The target is a bacterial DUF427 domain-containing protein.

Target sequence: MATARWNGEIIAESDDTRIVEGNHYFPIESVSPDYLRPSETTTVCSWKGTASYYTLHVGGEDNPDAAWYYADPKPEAAQIKGYVAFWKGVEVTG

Starting antibody Fv, numbered sequentially along each chain: VH: QVQLVQSGAEVKKPGASVKVSCKAFGYKFSIMGMHWVRQAPGQGLEWVGWIGRSGNLTNYAQKFQGRVTMTRDTSISTAYMELSRLRSDDTAVYYCARLVAWPSYKGIWGQGTMVTVSS VL: DIQMTQSPSSVSASVGDRVTIACRASESISGFLNWYQQRPGKAPQLLIYAASNLESGVPSRFSGSGSGTDFTLTINSLQPEDFATYYCQQAYDAPLTFGGGTKLEIK

Computed backbone of the complex, before any changes:
Amino acid sequence: MATARWNGEIIAESDDTRIVEGNHYFPIESVSPDYLRPSETTTVCSWKGTASYYTLHVGGEDNPDAAWYYADPKPEAAQIKGYVAFWKGVEVTG
Amino acid sequence: QVQLVQSGAEVKKPGASVKVSCKAFGYKFSIMGMHWVRQAPGQGLEWVGWIGRSGNLTNYAQKFQGRVTMTRDTSISTAYMELSRLRSDDTAVYYCARLVAWPSYKGIWGQGTMVTVSS
Amino acid sequence: DIQMTQSPSSVSASVGDRVTIACRASESISGFLNWYQQRPGKAPQLLIYAASNLESGVPSRFSGSGSGTDFTLTINSLQPEDFATYYCQQAYDAPLTFGGGTKLEIK
């Protein structure tokens, strides 16, 4: 069971995460939409493709771009298509 | 299909408490919190509060602080709202709802529970 | 708290008319604004989410626009079934406040 926590709340929790480069990637259905806000930010990884981001919003506080995902990853990262990973102070355990 | 089904109408006297239930069908209840909204007869919609997916985080509108308690029981996919020290201006239809703006989730409301407070 | 100011409070219009309802937030809510339709005796139903996106099954005569603090619901070519009360609601931060409502009466 992997769990992502931020600002006093569980953002995501799953037994079915994928670990890539030390990051847990959570199935989108395990991520609470209560805490997601859209972001215009994208970045490019040479072998995973273009990452899109969410801002987390919990308890009146924003954590900009604290979640990322690959909507259309390159073939070598197909296993994490649509899965969500966290950084910027989000505590991931498991 | 996604559905929220609420407990039946209640008639209460001033000073009593009421506990309204909201049972969820057709989605993974543990993924999301639940909002509660009320509507007095002939009046607009008023947000009462919210309980997070874990049951540990709640947020109540200021006017209900100290009188409302929201709980949830994931094992039976049910959320609850209890309002205490009832007064006549608490007479309203109480709704449970999923109130999301993004990502594109279906906004679902329960059918409403009429709570009448009269002496 | 984010205050939502909705105008007008009521409007009377004929079938085929175009109606515009305004909603203003007291501070930026980005695009996190929902519009609801409520028919008499029924629970509210979502029409538009995230300012401009039509919910599944909502007729294309409904549209929403705006960002930041100023938002608009437009109903083109009113139909008899559009008789209802309409509410805006910010979904950015708790408490998730509603506008005061607009009652649409069809002549």

Every structure and binding effect described here is a computational prediction, not a measurement.

Problem 1. Does VL tyrosine 92 to asparagine improve recognition of the target?

Solution. No; predicted recognition is about the same, so the starting design stays. Asparagine gives up the ring's packing on target His57 and a hydrogen bond to Asp62, but keeps the backbone hydrogen bonds to target Arg37 and His57. The backbone may matter more than the side chain here.

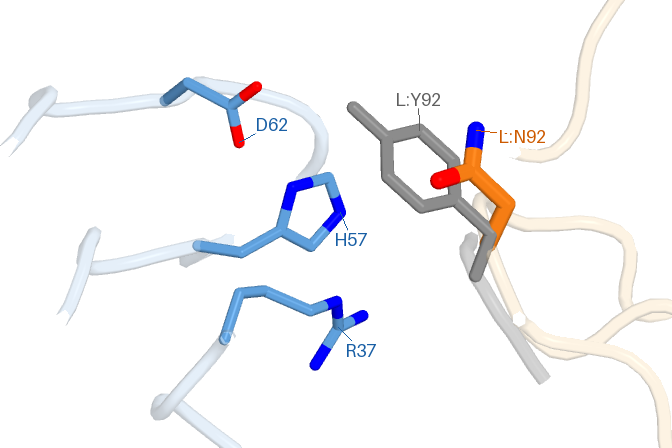
VL tyrosine 92 to asparagine, with the old side chain gray, the new one orange, and target Arg37, His57 and Asp62 blue. Only one of the repeated predictions is pictured each time, with dashes for its possible hydrogen bonds; the discussion ignores those that don't recur across predictions.

Problem 2. Is the VH tryptophan 102 to methionine variant a weaker or stronger partner?

Solution. Weaker, the prediction suggests. This CDR-H3 tryptophan rests against target Leu36, Arg37, Pro38 and Tyr54. The variant cannot be placed reliably, so its contacts are unknown, but a slender chain probably covers that patch less well.

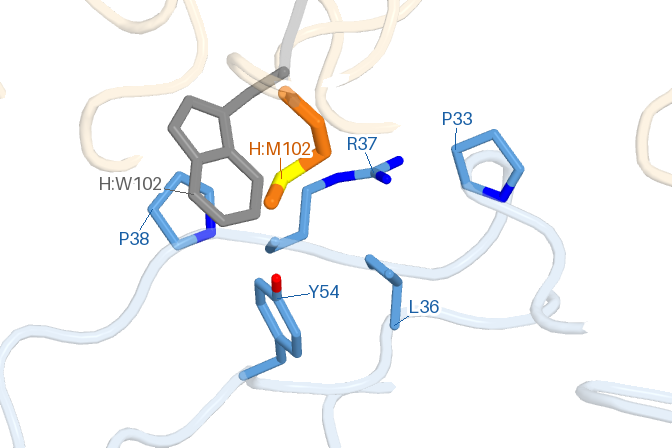
VH tryptophan 102 to methionine, with target Leu36, Arg37, Pro38 and Tyr54.

Problem 3. Does the VH tryptophan 50 to phenylalanine variant lose or gain affinity?

Solution. It gains predicted affinity and becomes the best design so far. Both rings pack against target Asp34 and Tyr35. VH Leu57 now also reaches Tyr35, while VH Ile31 loses its packing on target Ser30, Val31 and Ser32. The smaller ring may let CDR-H2 settle more comfortably.

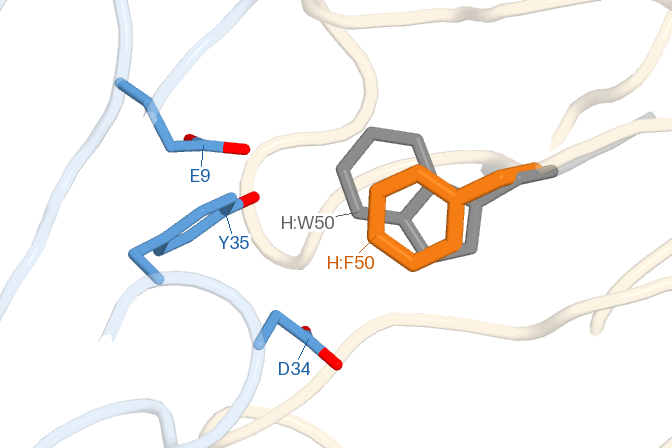
VH tryptophan 50 to phenylalanine, with target Glu9, Asp34 and Tyr35.

Problem 4. Does VH leucine 57 to isoleucine weaken or strengthen the binder's grip?

Solution. It weakens the modelled grip. This CDR-H2 residue still touches target Glu9 but trades Tyr35 for Gly8. Branching nearer the backbone seems to cost it a useful contact with the aromatic ring.

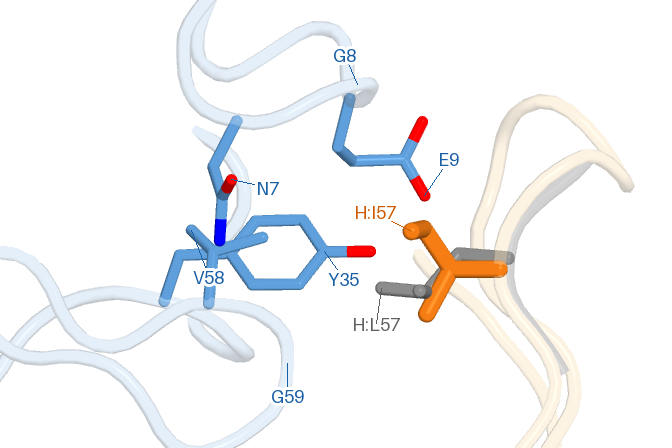
VH leucine 57 to isoleucine, with target Gly8, Glu9 and Tyr35.

Problem 5. True or false: VH glycine 52 to alanine with VL phenylalanine 32 to isoleucine would favor binding.

Solution. False; the pair is predicted to disfavor it. VH position 52 only grazes target Glu9 and Tyr35 either way. In CDR-L1, isoleucine keeps target Pro38 but loses Arg37, and VH Leu57 slips off target Tyr35. Despite some new contacts elsewhere, these losses may dominate; either substitution could be responsible.

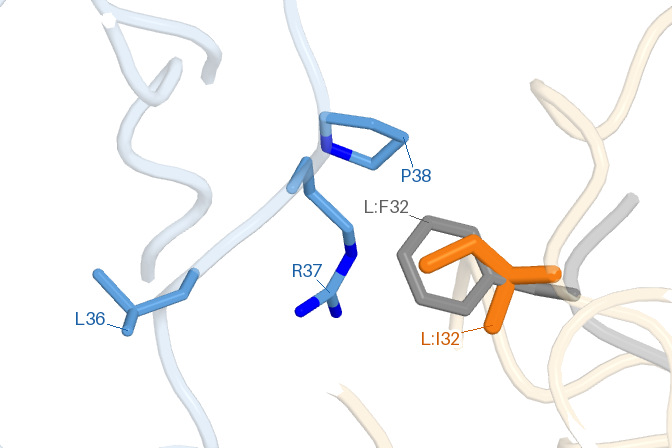
VL phenylalanine 32 to isoleucine, with target Leu36, Arg37 and Pro38.

Problem 6. Does VH serine 54 to histidine improve recognition?

Solution. No, predicted recognition worsens sharply. This CDR-H2 serine hydrogen-bonds to target Glu9 through both backbone and side chain. Histidine instead touches target Ile10 and bonds to Glu13, and VH Leu57 loses target Tyr35. A small hydroxyl apparently suits the Glu9 carboxylate much better.

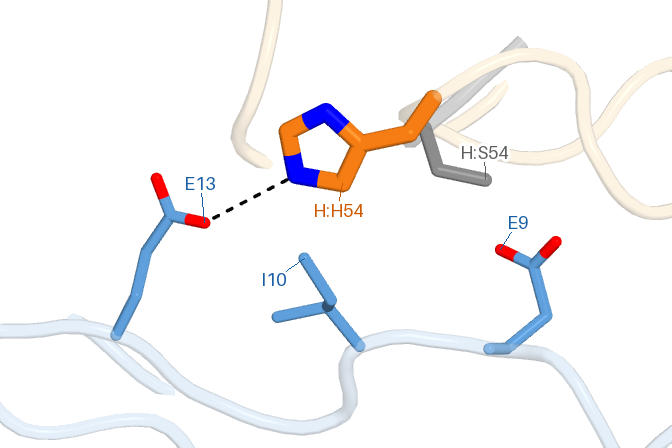
VH serine 54 to histidine, with target Glu9, Ile10 and Glu13.

Problem 7. Is the VH tryptophan 102 to isoleucine variant a weaker or stronger partner?

Solution. Weaker, as computed. Packing on target Leu36 and Tyr54 gives way to contact with Pro33 alone. Together with round 2, this suggests that the site needs tryptophan's breadth as well as its hydrophobicity.

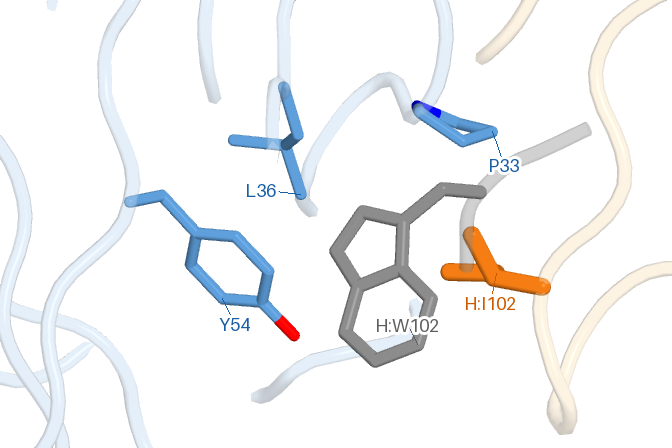
VH tryptophan 102 to isoleucine, with target Pro33, Leu36 and Tyr54.

Problem 8. With VH isoleucine 31 to arginine and VH phenylalanine 50 to lysine, does the binder lose or gain affinity?

Solution. It loses a great deal of predicted affinity. Beforehand, the VH Ile31 backbone bonds to target Ser32, and VH Phe50 lies against target Asp34 and Tyr35. The variant has no dependable modelled arrangement, so contacts cannot show which new positive charge is at fault.

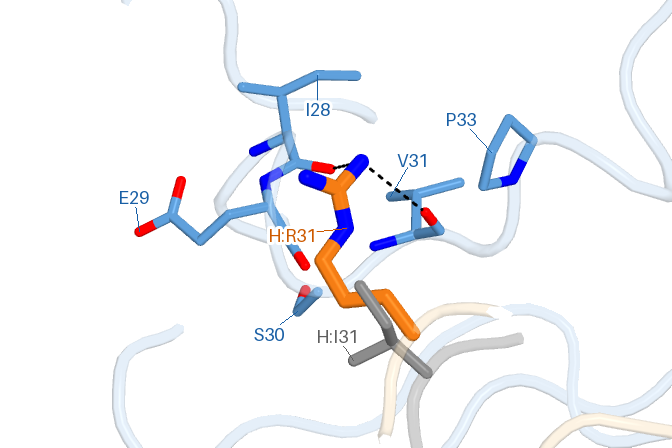
VH isoleucine 31 to arginine, with target Glu29, Ser30, Val31 and Pro33.

Problem 9. Does VH glycine 33 to asparagine weaken or strengthen the grip?

Solution. It greatly weakens the predicted grip. Asparagine in CDR-H1 packs on target Asp34 and Tyr35 and bonds to the latter, and other contacts appear nearby. However, glycine's backbone hydrogen bond to Asp34 disappears, as does VH Phe50's packing there. Having no side chain probably permits a close approach that the added contacts cannot replace.

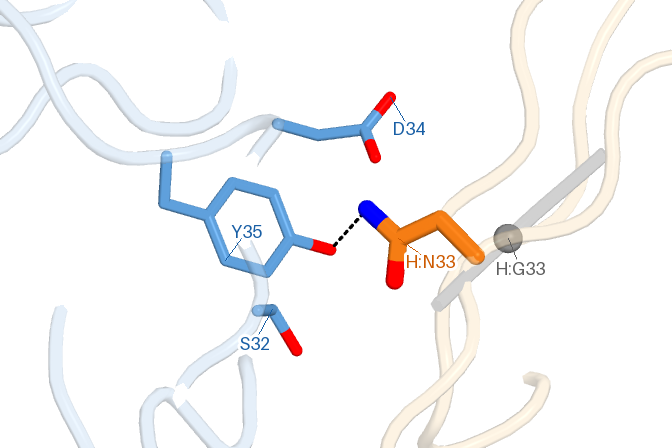
VH glycine 33 to asparagine, with target Ser32, Asp34 and Tyr35.

Problem 10. True or false: VH isoleucine 31 to leucine with VL phenylalanine 32 to tyrosine would favor binding.

Solution. False; predicted binding is essentially unaffected, and the pair is not kept. Leucine retains the backbone bond to target Ser32 and adds contact with Ser30, while tyrosine covers target Arg37 and Pro38 as phenylalanine does. Both largely preserve the existing chemistry.

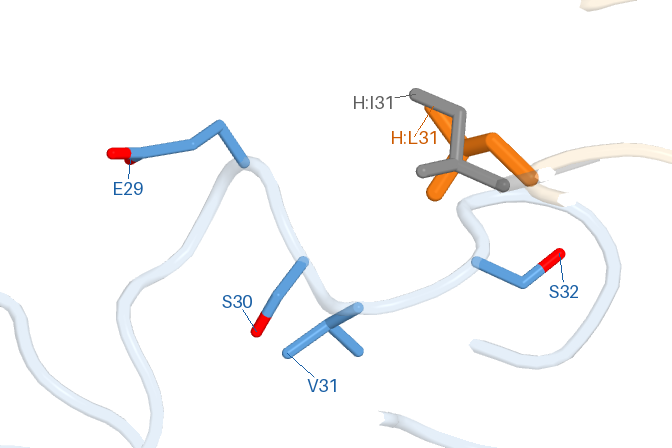
VH isoleucine 31 to leucine, with target Ser30, Val31 and Ser32.

Problem 11. Does VL phenylalanine 32 to tyrosine with VL leucine 96 to tyrosine improve recognition?

Solution. Yes, predicted recognition improves, and both substitutions are carried forward. VL Tyr32 maintains the packing on target Arg37 and Pro38. In CDR-L3, Leu96 has no lasting contact, whereas Tyr96 brushes target Arg37 and His57. Such faint contacts explain little, and neither substitution is tested alone.

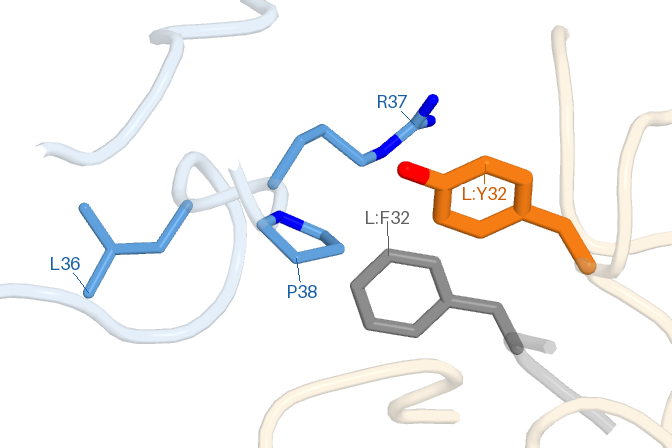
VL phenylalanine 32 to tyrosine, with target Leu36, Arg37 and Pro38.

Problem 12. Does VH isoleucine 31 to leucine alone make the best design so far a weaker or stronger partner?

Solution. Apparently neither, by prediction, so isoleucine stays. Leucine keeps the backbone bond to target Ser32 and adds packing from Ser30 through Pro33, but VH Arg53 loses its bond to the target Ser30 backbone. These changes may cancel.

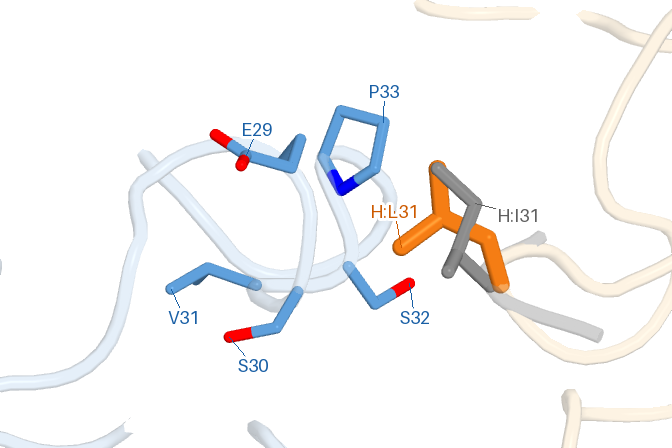
VH isoleucine 31 to leucine, with target Glu29 through Pro33.

Problem 13. Does the VH methionine 32 to phenylalanine variant lose or gain affinity?

Solution. It gains computed affinity and becomes the best design so far. Both side chains meet target Pro33, but a flat aromatic face often stacks well on proline and may steady CDR-H1. VH Ile31 now reaches Pro33 too, VH Lys28 bonds to the target Glu29 backbone, and VH Arg53 exchanges packing on target Ser32 for a hydrogen bond.

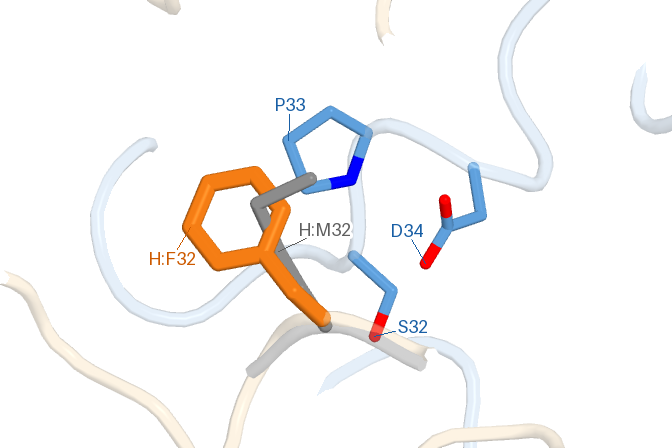
VH methionine 32 to phenylalanine, with target Ser32, Pro33 and Asp34.

Problem 14. Does VH isoleucine 31 to phenylalanine weaken or strengthen the grip?

Solution. It weakens the modelled grip severely. The residue keeps target Ser30 and its backbone bond to Ser32, but shifts from Pro33 to Glu29. The newly gained VH Lys28 and Arg53 hydrogen bonds vanish, as does VH Ser54's packing on target Ile10. The bulky ring probably displaces its neighbors.

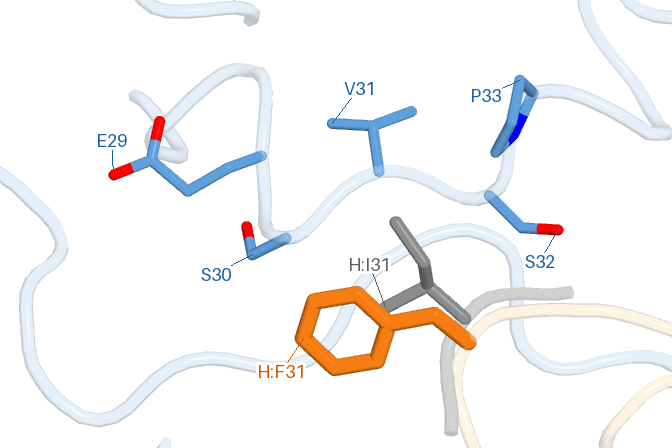
VH isoleucine 31 to phenylalanine, with target Glu29 through Pro33.

Problem 15. True or false: VH isoleucine 31 to glutamate with VL tyrosine 96 to aspartate would favor binding.

Solution. False; the pair is predicted to disfavor it strongly. Beforehand, VH Ile31 touches target Ser30 and Pro33 and bonds to Ser32, while VL Tyr96 has no persistent contact. No trustworthy structure emerges for the variant. Repulsion from target Glu29 or Asp34 is plausible, but neither substitution can be singled out.

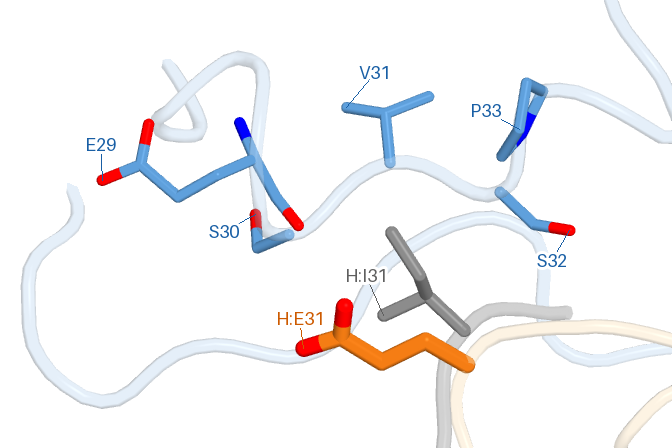
VH isoleucine 31 to glutamate, with target Glu29 through Pro33.

The best design overall comes from round 13 and is predicted to bind far better than the start. It carries VH methionine 32 to phenylalanine, VH tryptophan 50 to phenylalanine, VL phenylalanine 32 to tyrosine and VL leucine 96 to tyrosine.

Final sequence: VH: QVQLVQSGAEVKKPGASVKVSCKAFGYKFSIFGMHWVRQAPGQGLEWVGFIGRSGNLTNYAQKFQGRVTMTRDTSISTAYMELSRLRSDDTAVYYCARLVAWPSYKGIWGQGTMVTVSS VL: DIQMTQSPSSVSASVGDRVTIACRASESISGYLNWYQQRPGKAPQLLIYAASNLESGVPSRFSGSGSGTDFTLTINSLQPEDFATYYCQQAYDAPYTFGGGTKLEIK

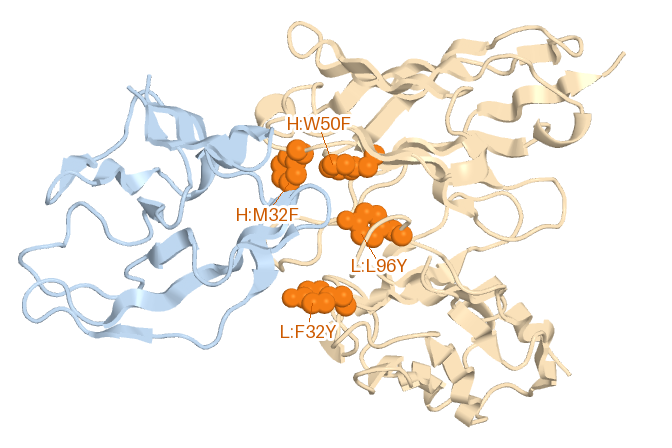
The final complex, with the target pale blue, the binder pale orange and the side chains that differ from the start as orange spheres.

Against this target, the predictions favor well-sized aromatic rings: VH Phe32 on target Pro33, VH Phe50 beside target Asp34, and VH Trp102 across target Leu36, Arg37, Pro38 and Tyr54. Tyrosines at VL 32 and 96 are favored as a pair. Small residues are preferred at two hydrogen-bonding sites, VH Gly33 for target Asp34 and VH Ser54 for target Glu9, alongside the several bonds from VH Arg53. Leucine suits VH 57, and either isoleucine or leucine suits VH 31.

The predictions argue against added bulk at VH 31, 33 or 54, against smaller aliphatic chains at VH 102, and against the charged pairs tried. They appear to reward fit and preserved hydrogen bonds more than extra contacts.